The surface covered by the binder lay on a bacterial CheW-like domain-containing protein and comprised a short helical segment, nearby strands and the surrounding loops. The binder was a helical minibinder of 90 residues. Nothing was measured experimentally: all structures and effects on binding were computational predictions.

Target sequence: MKMLFNKIYLLLKFDDRYLLLPQSDIELVETTSAFSRYELEEVMTFNLNKDLLIQPNSKKSNYIVLFKVELIALLCEEVENIKCEEIDVQELSSVMKLSKSPVTHLAIYKDQIACVSNSKALVKYLLEL

Starting binder sequence: KSFLEQLLEKFKMKAEKAIEEKKNGKISDKEFEEEREEFKSAYQQLIKLIKGKNSSKIKLLKALIKMLAKIMDELDSLSSSSSSSSSSSS

The predicted pose of the binder on its target:
């Protein structure tokens, strides 16, 4: 049964960096123009730079990715689905874990480092809990 | 400080602590080898991530990994089980 467990990552692009999230954590993915028509005024939106730091301005945000667990969303340039079999994801060892970082694993995508997180870790990070 | 810089600084700080504890006899050979194996695994993971890549997007990571290589050499020098310097006598 576990071998039939298909995990899909949602890959978000921010500047020169990729962020992977479990698709199961995501409520919806929309273009920023389409999302504005939803009139969801209580959604907290965050824009991240290449180092996963919060920044107020986004010049290339084409997509919004809304989490299931909170009314929190990320803005990003590009979004795509990646099956877990198509990417090698390696858990961060204890010697590399940062206490306040939302990153849980590392991967390589298109010859670049991709960070891997999840909605629970990101919510804690974004809300400074 | 970038995320990668913070991550590798954490690696460096923990490795330096393990080296100090080994030199001061505060940890056993077994405890040191367990920690060293963890550092080696993490270091090899970082090397694997950059292997064969020449992208400007990973240049900082390559530079930081080169700095860690010196620390990995020191960790290895304190380990009797992984030493390769047997030909250094006389």
């Amino acid at each position: 049964m576990k071998m039939l467990f298909n995990k899909i990552y949602l890959l978000l692009k921010f500047d020169d960096r990729y962020l992977l999230l479990p698709q199961s954590d995501i409520e919806l993915v929309e273009t920023t123009s389409a999302f504005s028509r939803y009139e969801l005024e209580e959604v907290m939106t965050f824009n991240l730079n290449k180092d996963l730091l919060i920044q107020p301005n986004s010049k290339k945000s084409n997509y919004i990715v809304l989490f299931k667990v909170e009314l929190i969303a990320l803005l990003c340039e590009e979004v795509e689905n990646i099956k877990c079999e198509e990417i090698d994801v390696q858990e961060l060892s204890s010697v590399m874990k940062l206490s306040k970082s939302p990153v849980t694993h590392l991967a390589i995508y298109k010859d670049q480092i991709a960070c891997v997180s999840n909605s629970k870790a990101l919510v804690k990070y974004l809300l400074e809990l | 400080k970038s995320f990668l810089e913070q991550l590798l600084e954490k690696f460096k700080m923990k490795a330096e602590k393990a080296i100090e504890e080994k030199k001061n006899g505060k940890i056993s050979d077994k405890e040191f080898e367990e920690e060293r194996e963890e550092f080696k695994s993490a270091y090899q993971q970082l090397i694997k991530l950059i292997k064969g890549k020449n992208s400007s997007k990973i240049k900082l990571l390559k530079a930081l990994i080169k700095m860690l290589a010196k620390i990995m050499d020191e960790l290895d020098s304190l380990s009797s089980s992984s030493s390769s310097s047997s030909s250094s006598s006389s």

Each mutant was made from, and compared with, the best design up to that point, termed the reference. Mutated positions all belong to the binder.

Mutant 1 changed F to L at position 39, in helix 2, where the phenyl ring rested against target V95. Predicted binding was reduced. The mutant could not be placed reliably on the target, so its contacts were unknown, but leucine may have covered V95 less well than the broad ring.

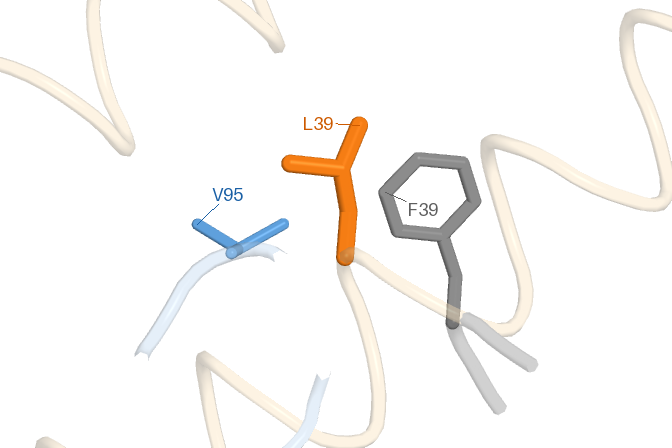
F to L at position 39, near target V95; close-ups show the old side chain in gray, the new one in orange and target residues in blue. In every panel, a dashed line is a polar contact in that particular model; a bond that most other predictions lack is treated as absent in the text.

Mutant 2 replaced K with H at position 57, in helix 3. The lysine had lain against target Q112 and hydrogen-bonded to it. The mutation was predicted to be neutral and was not kept. Histidine only grazed target R17, Q112 and I113. Binder S55 gained a hydrogen bond to the backbone of target D111, which binder I58 also now contacted, while binder F11 lost its backbone hydrogen bond to target V95. These gains and losses may have cancelled.

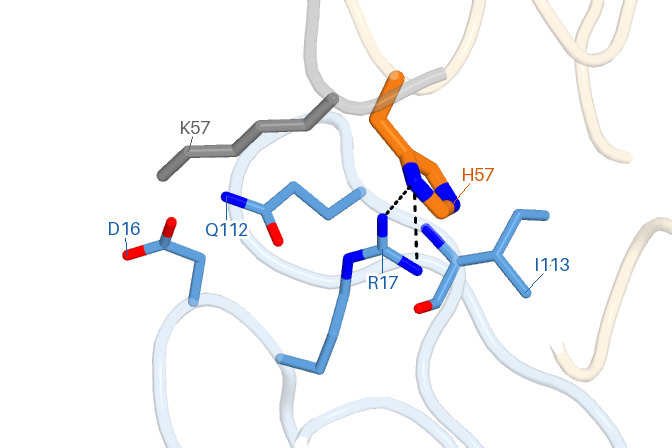
K to H at position 57, with target D16, R17, Q112 and I113.

Mutant 3 combined K to W at position 14, in helix 1, with I to T at position 58, in helix 3. K14 had leaned on target V95, and I58 had brushed target D111 and Q112. Together they were predicted to be deleterious. No dependable binding mode emerged, and crowding by tryptophan could not be distinguished from the loss of isoleucine's nonpolar surface.

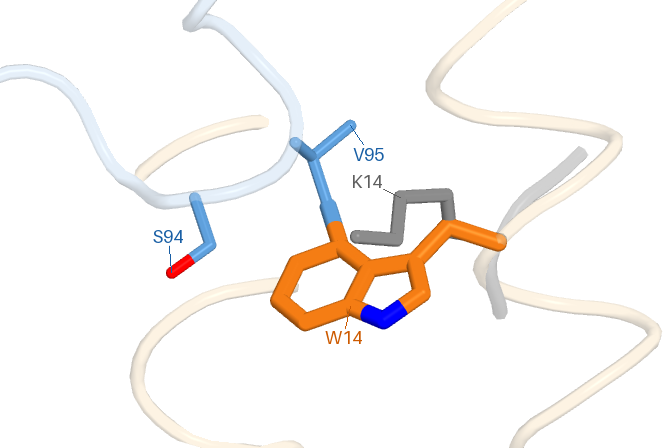
K to W at position 14, with target S94 and V95.

In mutant 4, the ring against target V95 was exchanged through F to V at position 39. The modelled interface deteriorated. The placement was uncertain, but as with leucine, a smaller aliphatic side chain seemed a poor substitute for phenylalanine.

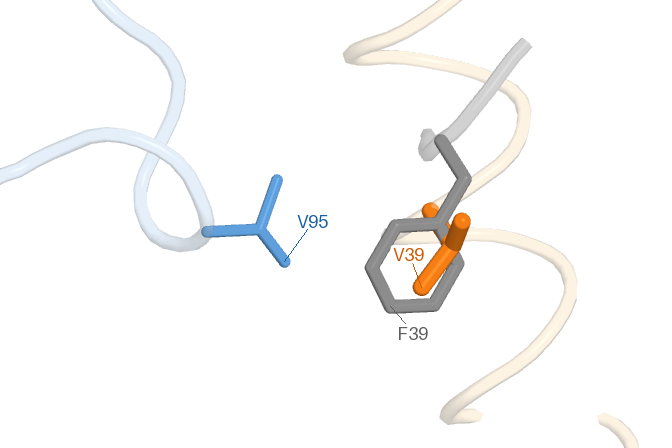
V in place of F at position 39, beside target V95.

Mutant 5 carried F to N at position 3 and K to L at position 10, both in helix 1. F3 had nestled among target L98, V103 and C115. K10 had lain along target M96 and L98 and hydrogen-bonded to the backbone of target K97. Predicted binding was reduced, and the complex was poorly defined. A polar amide would be expected to suit the nonpolar patch at position 3 badly, although neither mutation was tested alone.

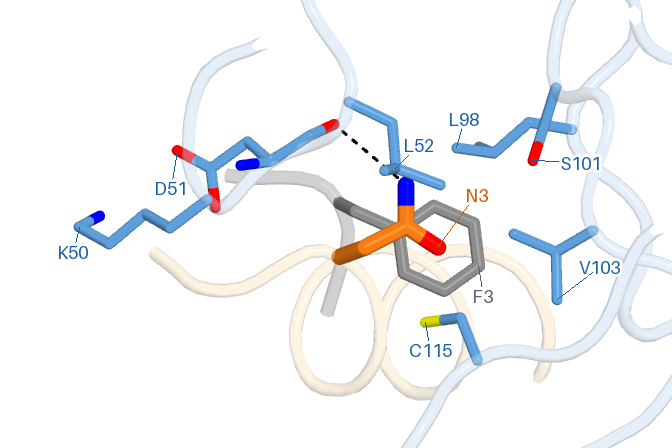
F to N at position 3, among target D51, L52, L98, V103 and C115.

Mutant 6 changed Q to L at position 45, a helix 2 residue in marginal contact with target Q90 and E91. This was predicted to be deleterious. No trustworthy arrangement was obtained, and so faint an original contact explained little, though leucine may have been ill matched to these polar neighbors.

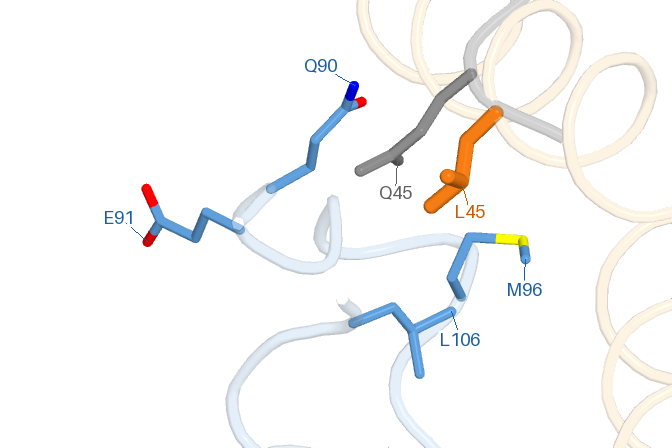
Q to L at position 45, with target Q90, E91, M96 and L106.

Mutant 7 paired F to Y at position 39 with L to F at position 46. These helix 2 residues had contacted target V95 and M96, respectively. The modelled interface deteriorated, leaving the binder's position unresolved. Either the added hydroxyl or the added bulk could have disturbed the fit around the target helix.

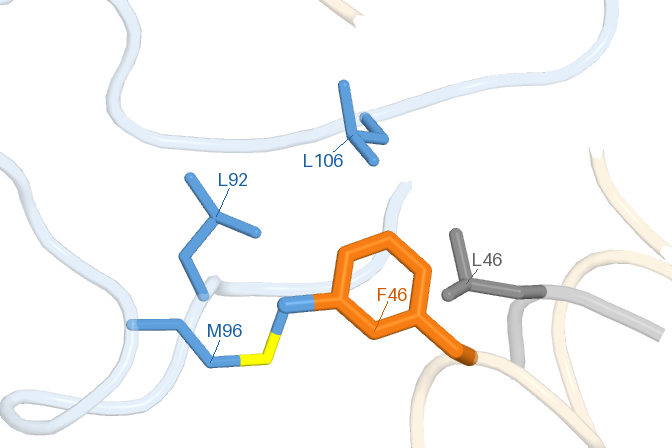
L to F at position 46, near target L92, M96 and L106.

Mutant 8 introduced L to R at position 61, where helix 3 met target I113. Predicted binding was unchanged, and the mutation was not adopted. The mutant had no reliable placement, so this was weak evidence that a charge was tolerated there.

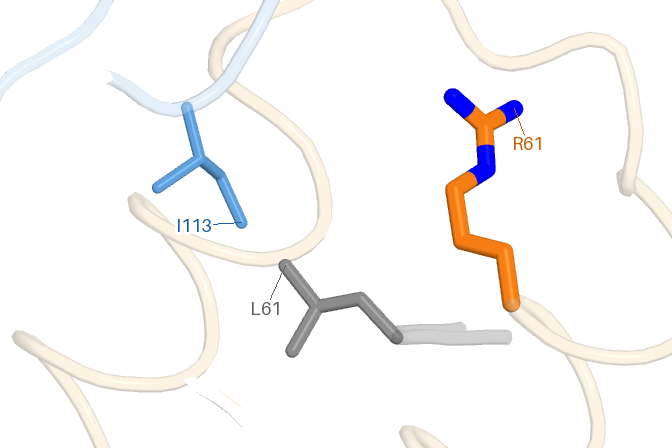
L to R at position 61 beside target I113, with the mutant superimposed on the reference pose.

Mutant 9 altered the leucine against target M96, with L to Y at position 46. The mutation was predicted to be deleterious. Its contacts could not be established, but both mutants with a ring here had fared poorly, suggesting limited room beside M96.

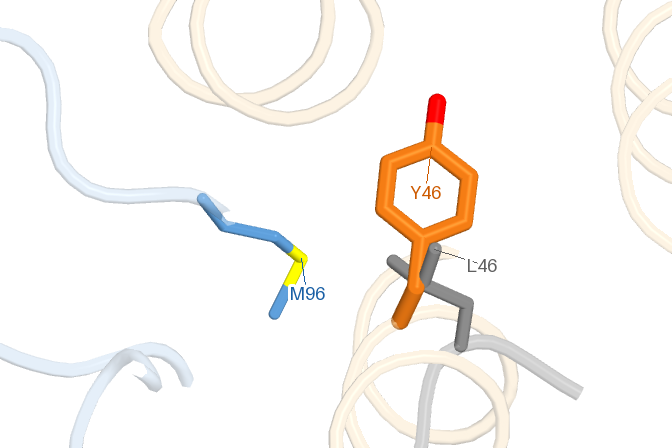
L to Y at position 46 beside target M96, with the mutant overlaid on the reference pose.

Mutant 10 changed L to E at position 7, where helix 1 pressed against target L92 and M96. Predicted binding was reduced. Although no credible complex was produced, the cost of burying a carboxylate among nonpolar side chains was a likely reason.

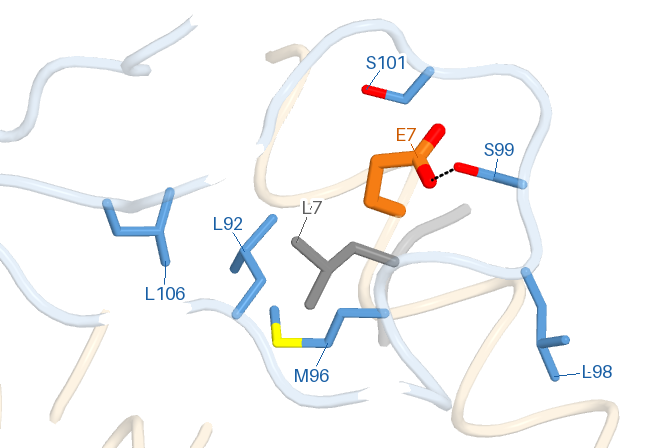
L to E at position 7, with target L92, M96, L98 and L106.

The same contact with target L92 and M96 was altered in mutant 11, by L to F at position 7. The modelled interface deteriorated, and the binding mode was again uncertain. Hydrophobicity alone appeared insufficient, perhaps because a rigid ring did not fit the available space.

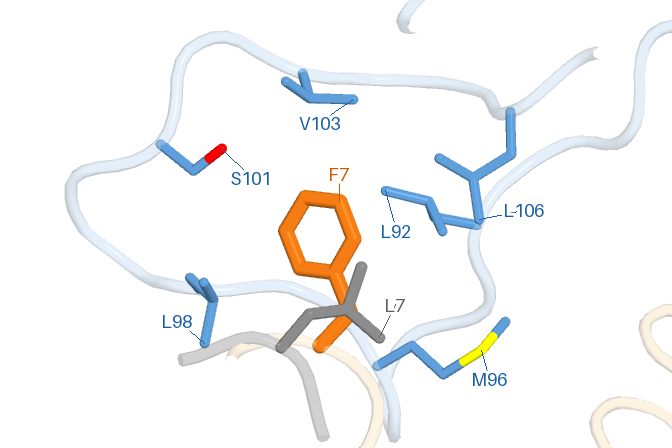
L to F at position 7, among target L92, M96, L98, V103 and L106.

Mutant 12 replaced K with E at position 10, where lysine contacted target M96 and L98 and hydrogen-bonded to the backbone of target K97. Predicted binding was improved, and this mutant became the reference. Glutamate kept both nonpolar contacts but lost the hydrogen bond, so the contacts did not explain the gain. A negative charge may have been more compatible with nearby K97, although no salt bridge was seen.

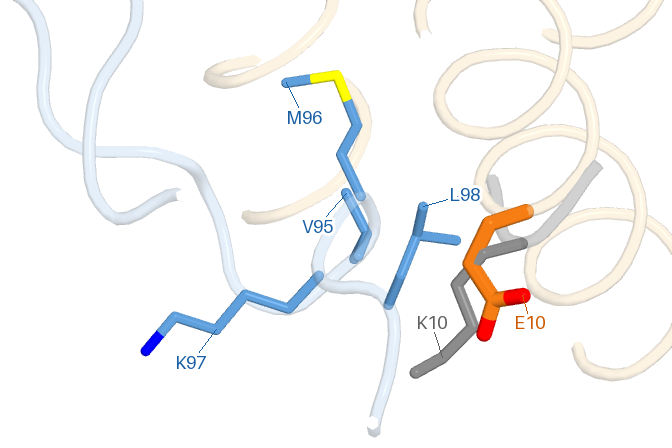
K to E at position 10, alongside target V95, M96, K97 and L98.

Mutant 13 added F to I at position 3 and L to M at position 7. In the new reference, F3 contacted target D51, L98, V103 and C115, and its backbone hydrogen-bonded to D51. L7 contacted target L92, L98 and L106. The pair was predicted to be beneficial and was carried forward with E10. I3 touched the former partners of F3 only lightly, along with target L52 and S101, while M7 settled against target L92, L98 and V103. Binder K57 lost its hydrogen bond to target Q112. Flexible methionine may have fitted where phenylalanine and glutamate had not, but the benefit could not be assigned to either mutation.

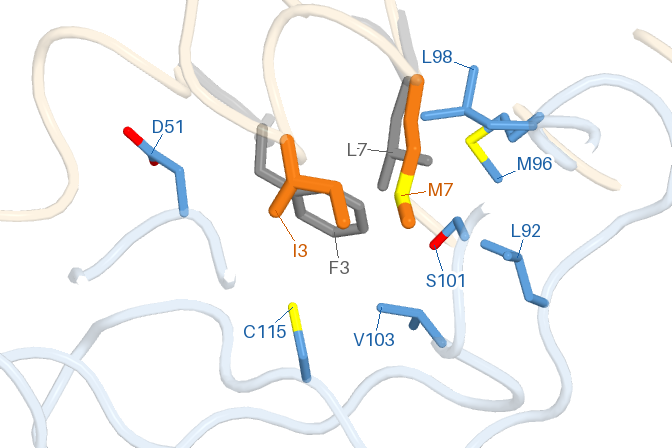
F to I at position 3 and L to M at position 7, with target D51, L92, M96, L98, V103 and C115.

Mutant 14 changed K to E at position 57, where lysine still rested on target Q112. Predicted binding was greatly improved, making this the reference. E57 formed a salt bridge with target R17, and binder I58 gained contact with target I113. Charge complementarity was the likely cause: lysine would tend to repel the arginine, and mostly uncharged histidine had offered it no comparable partner.

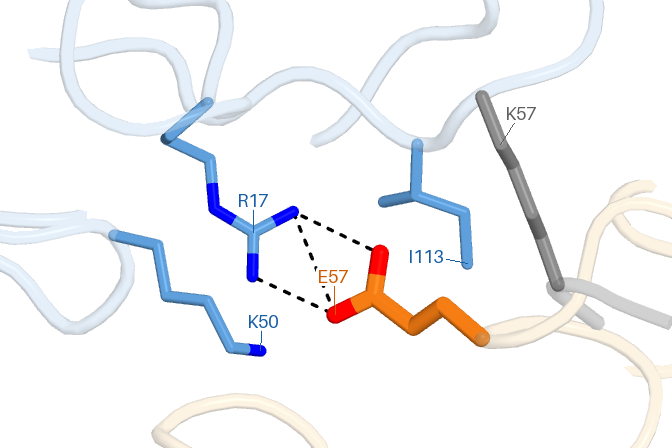
K to E at position 57, with target R17, K50 and I113 and the previous binder superimposed on the new pose.

Mutant 15 carried F to A at position 11, in helix 1. F11 had covered target V95 and M96 and made a backbone-to-backbone hydrogen bond with V95. The mutation was predicted to be deleterious. Alanine retained the hydrogen bond and the V95 contact but no longer reached M96. Binder A42 now met M96, whereas binder F39 lost contact with V95. The ring therefore probably both covered the target helix and supported neighboring contacts.

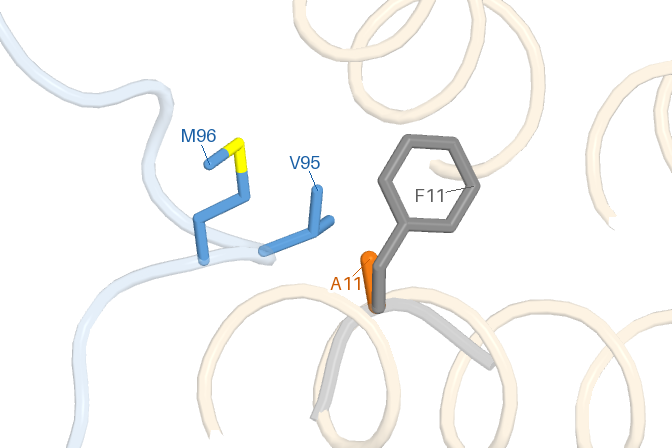
F to A at position 11, beside target V95 and M96.

Mutant 16 changed K to R at position 53, a loop residue lying against target I108 and D111. Predicted binding was unchanged, and the reference was retained. Arginine preserved both contacts and added a salt bridge with D111, while binder L49 lost contact with target I113. That loss, or competition from water for the ion pair, may have offset any gain.

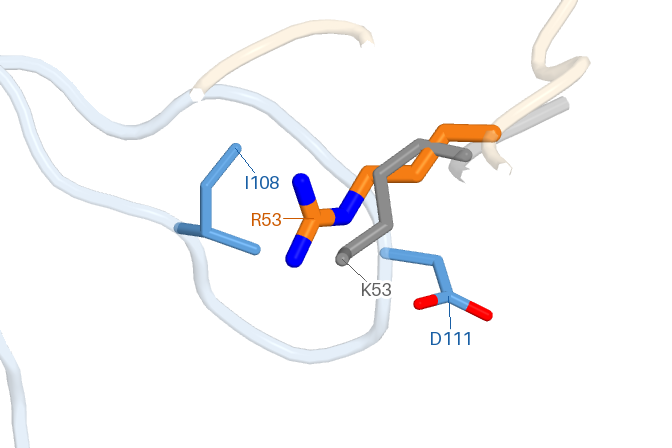
K to R at position 53, with target I108 and D111.

Mutant 17 combined E to L at position 5, in helix 1, with Q to L at position 45. E5 had no persistent target contact, and Q45 only skimmed target Q90 and E91. The modelled interface deteriorated. L5 likewise made no lasting contact, and L45 lay against Q90. Binder M7 gained contact with target L106 and binder K48 formed a salt bridge with target D88, but binder L49 lost target I113. The contacts did not clearly explain the decline. L45 was the likelier cause, having been unfavorable alone in mutant 6.

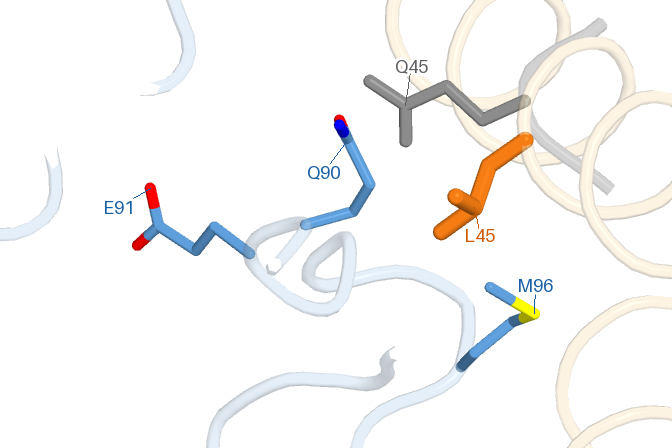
Q to L at position 45, with target Q90, E91 and M96.

Mutant 18 carried I to F at position 3 and K to N at position 14. In the reference, I3 contacted target D51 and L52, with a backbone hydrogen bond to D51. K14 lay on target V95 and hydrogen-bonded to the backbone of target S94. The combination was predicted to be neutral and was not kept. F3 retained the D51 interactions and regained target L98, V103 and C115, while N14 hydrogen-bonded to the backbone of V95. Binder M7 shifted from target L98 and V103 to M96 and L106, and binder E57 gained contact with target I113. Positions 3 and 7 thus seemed able to share one nonpolar patch in different ways.

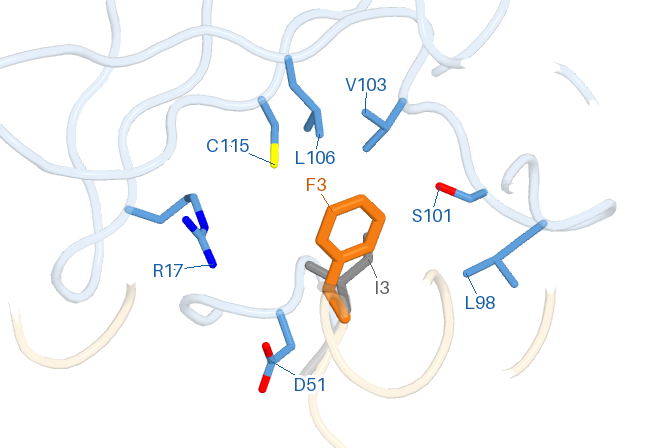
I to F at position 3, with target D51, L98, S101, V103, L106 and C115.

The best design overall was mutant 14, which carried F to I at position 3, L to M at position 7, and K to E at positions 10 and 57. Its predicted binding was greatly improved over the starting design, and its interface was modelled with confidence.

Final binder sequence: KSILEQMLEEFKMKAEKAIEEKKNGKISDKEFEEEREEFKSAYQQLIKLIKGKNSSEIKLLKALIKMLAKIMDELDSLSSSSSSSSSSSS

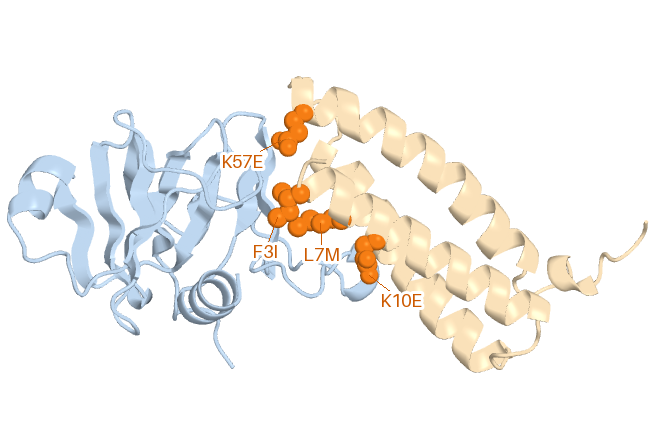
The final complex, with the target in pale blue, the binder in pale orange and side chains that differ from the start as orange spheres.

Taken together, the predictions favored a closely fitted nonpolar core around target L92, V95, M96 and L98. This called for phenylalanine at binder positions 11 and 39, leucine at 46 and a flexible aliphatic residue such as methionine at 7, with isoleucine or phenylalanine at 3. Binder L4, L49, I58 and L61 extended the core over target strand residues, notably I113, although their individual importance was not established. Among charged residues, the predictions favored glutamate at 57, opposite target R17, most strongly, and also preferred glutamate to lysine at 10. Lysine and arginine served equally at 53, beside target D111. They disfavored shrinking the rings at 11 or 39, placing an aromatic residue at 7 or 46, putting an acid at 7, and replacing the polar glutamine at 45 with leucine.